Target, a bacterial coiled coil domain-containing protein: MDKKEYEQKMEKRLHDMDVEIGRMNAKADAAGADVRAGYQKEIRYLRERRQALKAKLNELRSSGTDAWQDIKLGTEQAWNDLSRAVKSAWSKFR

Starting minibinder, 87 residues: SELERRRTALAIRRDVYDRKEARLDRMQRIIARRIDALEAAGGGGEEEIAALRALNRRLNAIRARYDQRIDEILDENFEVDDLELRQ

Structure prediction before any mutation:
Amino acid sequence: MDKKEYEQKMEKRLHDMDVEIGRMNAKADAAGADVRAGYQKEIRYLRERRQALKAKLNELRSSGTDAWQDIKLGTEQAWNDLSRAVKSAWSKFR
Amino acid sequence: SELERRRTALAIRRDVYDRKEARLDRMQRIIARRIDALEAAGGGGEEEIAALRALNRRLNAIRARYDQRIDEILDENFEVDDLELRQ
């Protein structure tokens, strides 16, 4: 997979996670006041993880095509952190 | 490719459950409006309110099952993502 293809696929994944976070935010807005604060804390954590992945993608875009493999490893770590956090939060919002 | 076919099938399945949840949302909004109207009327609707609340609890149980299926689809999406990134 070349760098441009990887960037595009990871951008799609970031967008998909934005959609998932939006769904959770809607559930939090509909929740009773007694649980809403906990849901908002989870959503804030998810947004922080998304921002970390976005920062890695920006670093990847600004890198040369020869150097991007090292940045790719950090990007995959940020993706794994975000996807695990989303999965964990989703189980709490059920 | 096989991964593309899996991703397409997962997207179709997710859309099914997204539509099912949208239908539950519409039903629960109707229920909420009827409860509000009966309460605003100032009495005489207690049996209907209780029945509507029982229906709402049943709809919440159905929603929990849909949420579980969405959770499974999300797991499979993450698996496909991992396989695709390793190519």

The site is a helical surface where hydrophobic target residues (Y6, M10, M17, W79, W90) lie among charged ones (K9, R13, E20, R23, K27, K87). The binder lays its second helix along it, while its first helix adds salt bridges. All structures and outcomes here come from computation, so treat them as plausible predictions that no experiment has checked. Mutations always refer to the binder, and each design is made from the running best.

## Design 1: E76L

E76L leaves predicted binding unchanged. This helix 2 position makes no lasting contact with the target as glutamate or leucine, which probably explains the indifference. The start remains the running best.

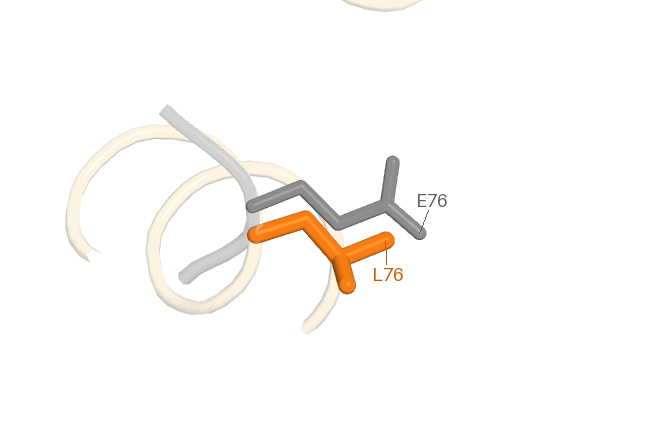
E76L, with the old side chain gray and the new one orange; target residues, blue in close-ups, are too distant to appear here. Only one of the repeated predictions is pictured each time, with dashes for its possible hydrogen bonds; the description keeps to bonds found in a majority of the models.

## Design 2: D82S+L85Y

D82S+L85Y ranks lower and is dropped. Near the end of helix 2, L85 rests against target Y6, M10 and R13, while D82 only grazes target W79 and N80. The variant cannot be placed reliably. Tyrosine may be too bulky for the leucine's spot, but either mutation could be responsible.

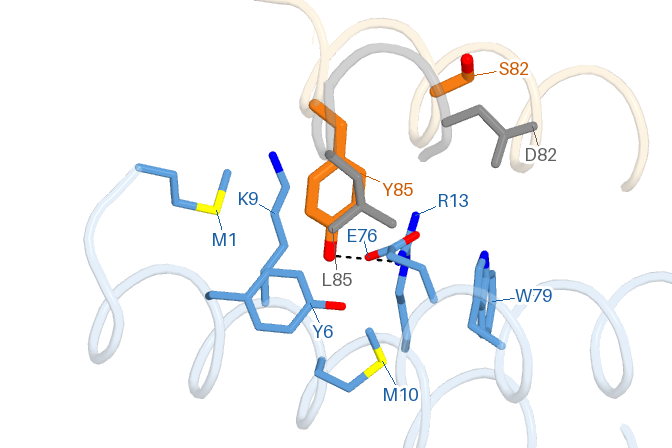
L85Y and D82S, with target residues including Y6, M10, R13 and W79.

## Design 3: R14M+D71E

The predicted effect of R14M+D71E is negative, so neither stays. R14, on helix 1, forms a salt bridge with target E20 that methionine cannot make. D71, on helix 2, lies against target W90, and glutamate lengthens it while keeping the charge. With the new binding mode uncertain, both are suspects.

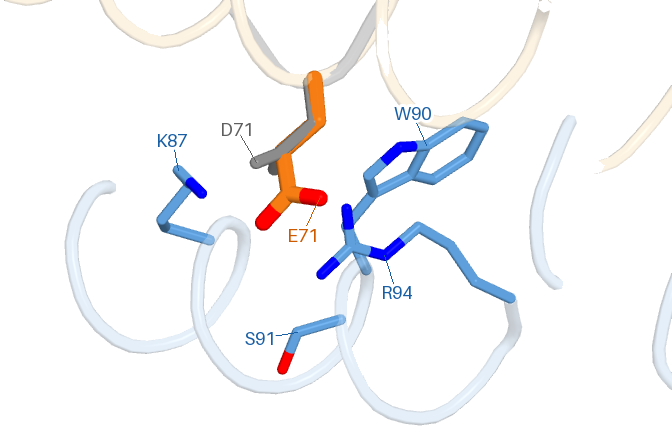
D71E laid onto the earlier pose, beside target K87, W90, S91 and R94.

## Design 4: R14I+F78V

R14I+F78V scores below the running best and is discarded. Isoleucine cannot pair with target E20, and valine is probably too short to replace F78, which reaches from helix 2 to target M17, W79 and S83. No dependable pose emerges to support either explanation.

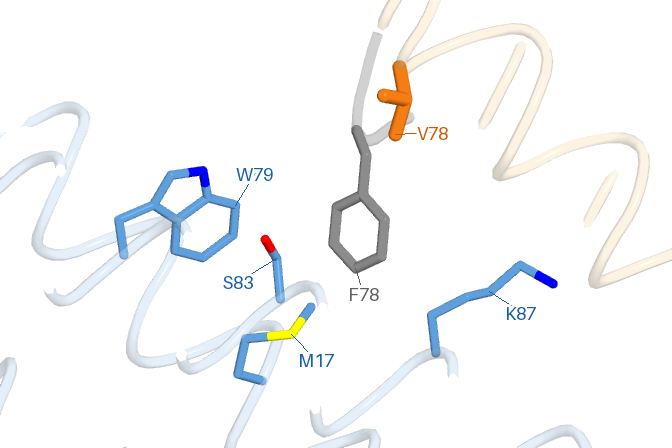
F78V overlaid on the earlier pose, with target M17, W79, S83 and K87.

## Design 5: R14K+E84M

R14K+E84M gives a predicted loss, and the start stands. Lysine keeps the charge facing target E20 but has less reach than arginine. Methionine removes the charge with which E84, late in helix 2, pairs with target K9 and R13. Either could matter, and the new contacts are unresolved.

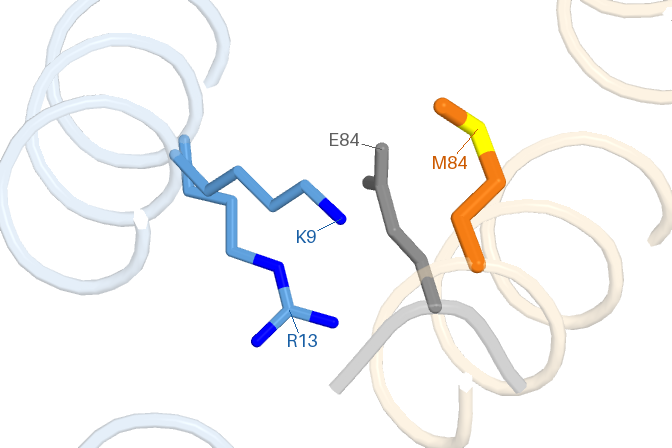
E84M beside target K9 and R13.

## Design 6: D71A+D82L

D71A+D82L ranks higher and becomes the running best. Where D71 pressed on target W90, alanine only brushes target K87, W90 and S91, and L82 just reaches target N80. Contact with target R94 shifts from binder D67 to A64, and binder E84 stops packing against target K9.

Neither new side chain packs much, so the benefit may come from removing carboxylates that are costly to shield from water. Their separate contributions are unknown.

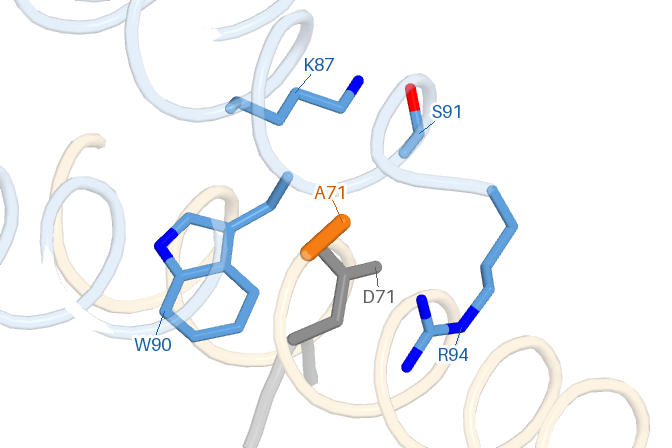
D71A with target K87, W90, S91 and R94.

## Design 7: R63K+D67T

With R63K+D67T, predicted binding is about the same, and the pair is not kept. Both sit on helix 2. R63 is close to the like-charged target K27, whereas K63 has no persistent contact. T67 gives up aspartate's salt bridge to target K27, keeps touching target W90 and adds F93. Relieved repulsion may offset lost attraction.

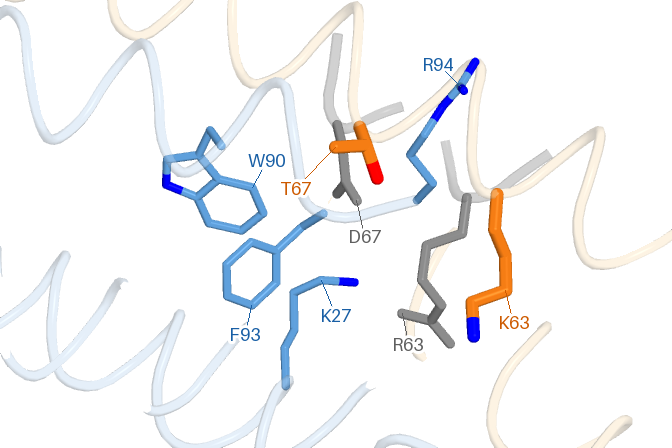
D67T and R63K with target K27, W90, F93 and R94.

## Design 8: R14L+R63M

R14L+R63M brings a large predicted loss and is rejected. Methionine removes the positive charge near target K27, which seems harmless, but leucine forfeits the bridge to target E20. The latter is the likelier cause, although the variant has no trustworthy pose.

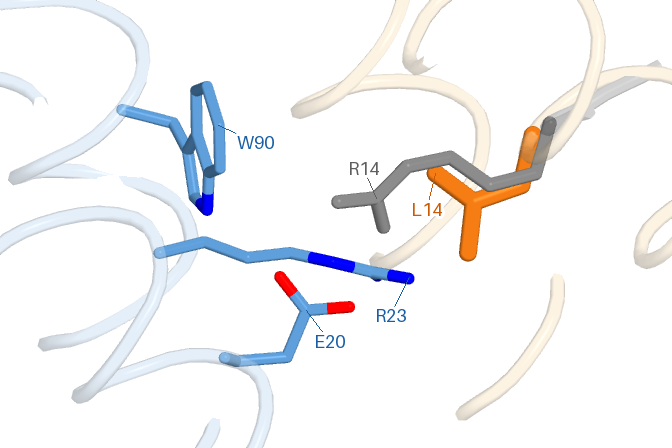
R14L placed on the earlier pose, near target E20, R23 and W90.

## Design 9: F78Q

Predicted binding is reduced by F78Q, so phenylalanine stays. Its ring contacts target M17, W79, S83 and V86, of which glutamine retains only S83. Binder E84 regains its packing against target K9, evidently without compensating. A polar amide seems a poor match for this largely hydrophobic patch.

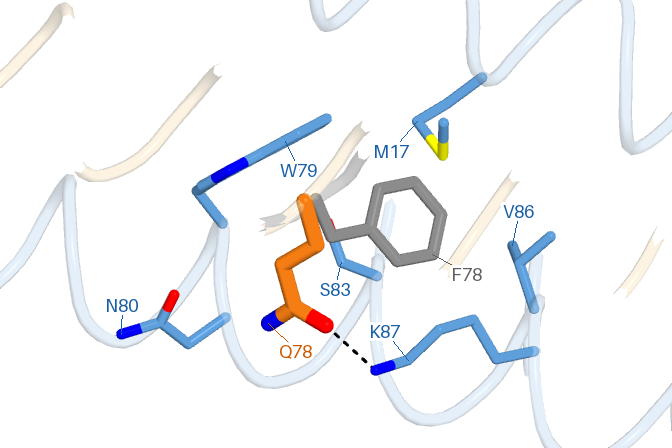
F78Q among target M17, W79, N80, S83, V86 and K87.

## Design 10: A41R+A71V

A41R+A71V produces a predicted gain, and both carry forward. Position 41, on helix 1, has no stable target contact before or after. V71 turns alanine's glancing touch into packing against target W90. Binder R14, F78 and E84 also gain packing with target R23, K87 and K9, respectively.

A larger nonpolar surface against the tryptophan is the natural explanation, though valine is not tested alone.

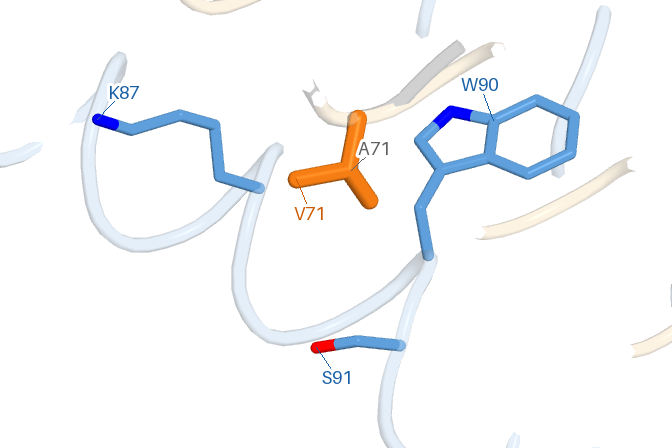
A71V next to target K87, W90 and S91.

## Design 11: D67Y+F78R

D67Y+F78R ranks far lower and is set aside. Tyrosine removes the charge that pairs with target K27, while arginine brings a charge to where F78 meets target M17, W79 and V86. Burying it would probably be costly, but the variant's placement is uncertain and the blame cannot be divided.

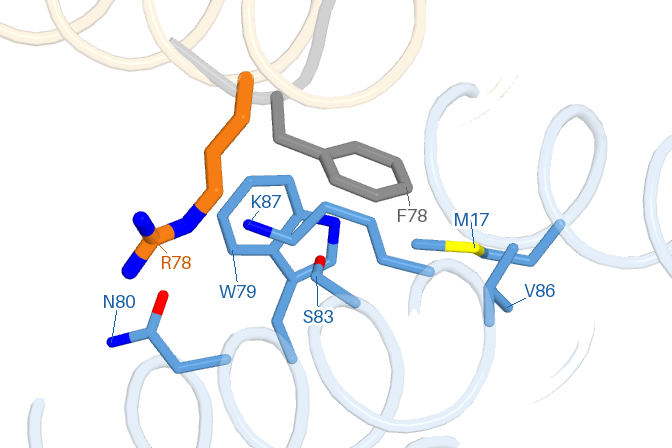
F78R superimposed on the earlier pose, with target residues including M17, W79 and V86.

## Design 12: R63K

On its own, R63K scores above the running best and replaces it. Arginine sits near target K27, while lysine holds no steady contact with the target. Since the charge is the same, the benefit plausibly comes from keeping it away from a positive neighbour.

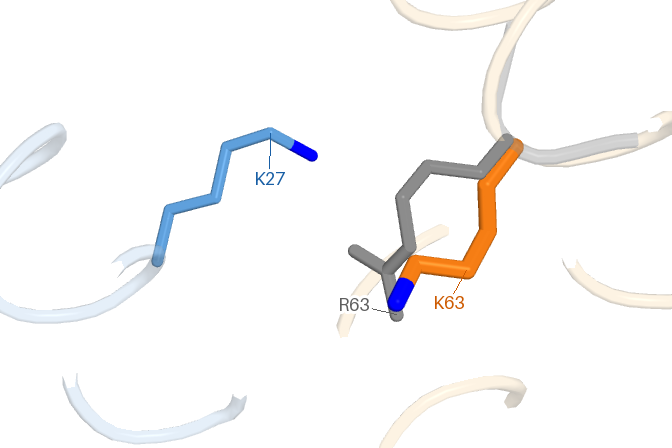
R63K and target K27.

## Design 13: D67T

D67T alone has a negative predicted effect and is not adopted. Threonine still lies against target W90, but nothing replaces the salt bridge to target K27. This fits the idea that the two mutations in design 7 cancel out.

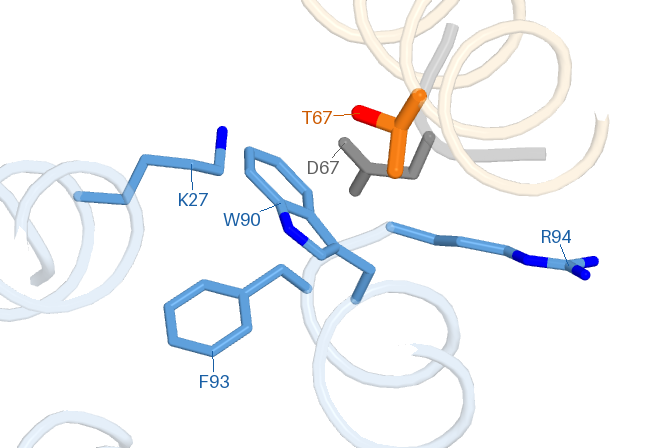
D67T with target K27, W90, F93 and R94.

## Design 14: A54R

A54R ranks about level with the running best, so alanine is retained. Neither side chain at this helix 2 position engages the target, so the added charge apparently has nothing to act on.

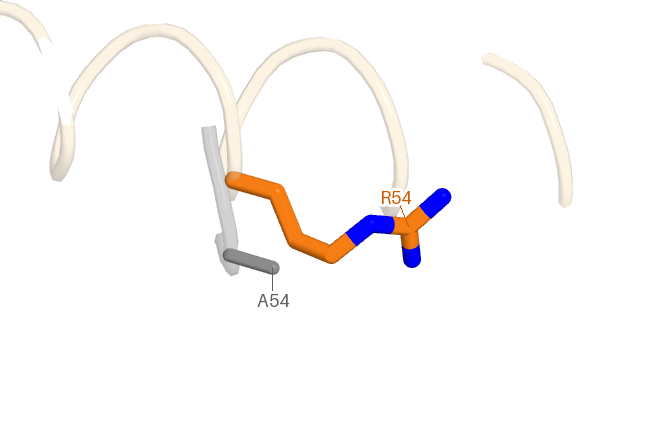
A54R, with no target residue near enough to draw.

## Design 15: R14E

R14E sharply reduces predicted binding and is discarded. Arginine pairs with target E20 and lies against target R23 despite their shared charge. Glutamate would turn the attraction to E20 into repulsion, a likely reason why no convincing pose is found. Here the loss belongs to position 14 alone.

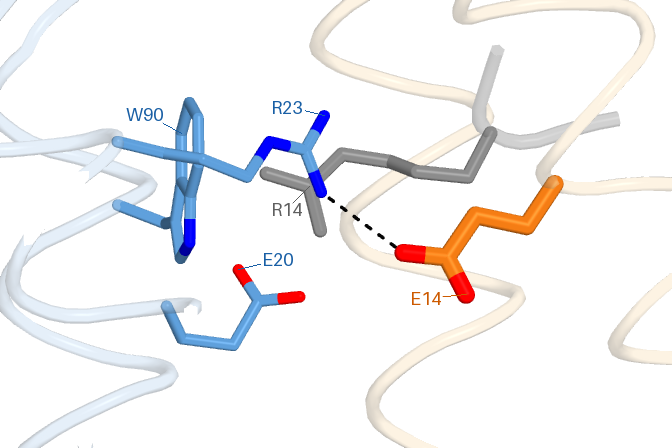
R14E with target E20, R23 and W90.

## Design 16: D67N

The predicted effect of D67N is neutral, and aspartate stays. Asparagine loses the bridge to target K27, but keeps target W90 and hydrogen bonds to the backbone of target F93. Binder K63 now touches target R94, and packing against target K87 passes from binder D75 to V71. The hydrogen bond may supply the compensation that threonine lacks.

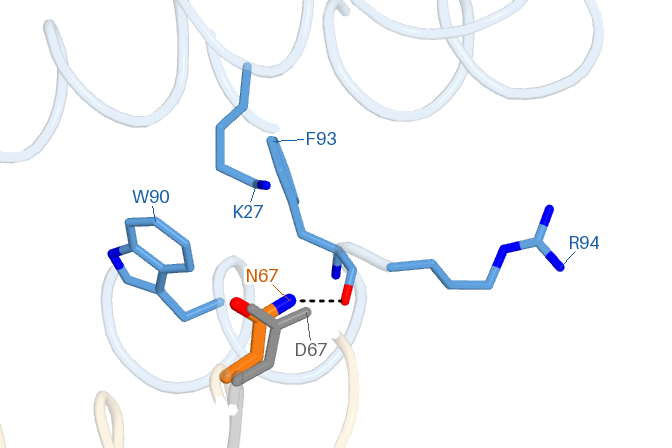
D67N near target K27, W90, F93 and R94.

## Design 17: G45A+D67T

G45A+D67T ranks lower and is not carried forward. Binder position 45 lies in a loop, without steady target contact in either form. T67 meets target W90 and R94, and binder V71 gains target K87, but the bridge to target K27 is gone. That echoes design 13, though a cost from restricting the loop is also possible.

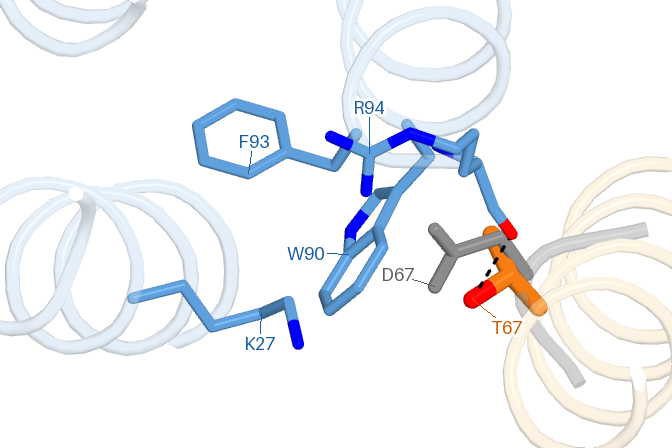
D67T alongside target K27, W90, F93 and R94.

## The overall best and what the target wants

Design 12 is the overall best. It carries A41R+R63K+D71V+D82L and ranks far above the start, with moderate confidence in its predicted interface.

Final sequence: SELERRRTALAIRRDVYDRKEARLDRMQRIIARRIDALEARGGGGEEEIAALRALNRRLNAIKARYDQRIVEILDENFEVDLLELRQ

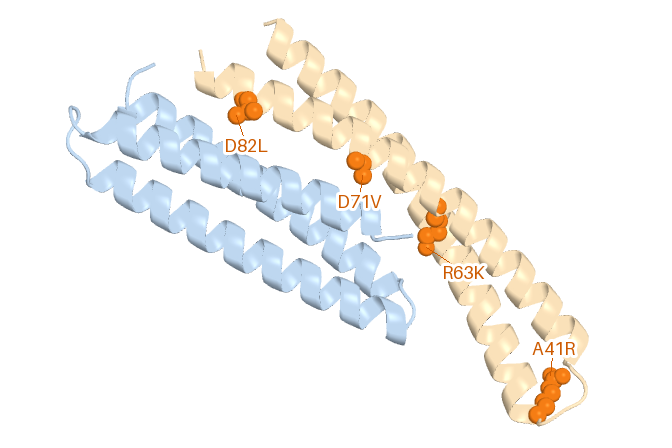
The final complex, with the target pale blue, the binder pale orange and side chains that differ from the start as orange spheres.

The predictions favor a nonpolar stripe along binder helix 2. That means phenylalanine at 78 against target M17, W79 and V86, aliphatic I70, V71 and L74 around target W90, and leucine at 85 by target Y6 and M10. Nonpolar residues also look preferable to aspartate at binder 71 and 82, although the evidence at 71, 82 and 85 comes only from paired mutations.

Around that stripe, they favor matched charges. Arginine suits binder 14, opposite target E20, and every design replacing it ranks lower. Binder 67 does best with a polar partner, as aspartate to target K27 or asparagine to the target backbone. Lysine is preferred to arginine at binder 63. The other salt bridges, including binder D18 to target R23, D75 to target K87, and D81 and E84 to target R13, are not tested individually.

The changes the predictions disfavor most clearly are an acid at binder 14, threonine at 67 and trading the ring at 78 for a polar side chain. Single mutations without target contact, at binder 54 and 76, make little predicted difference.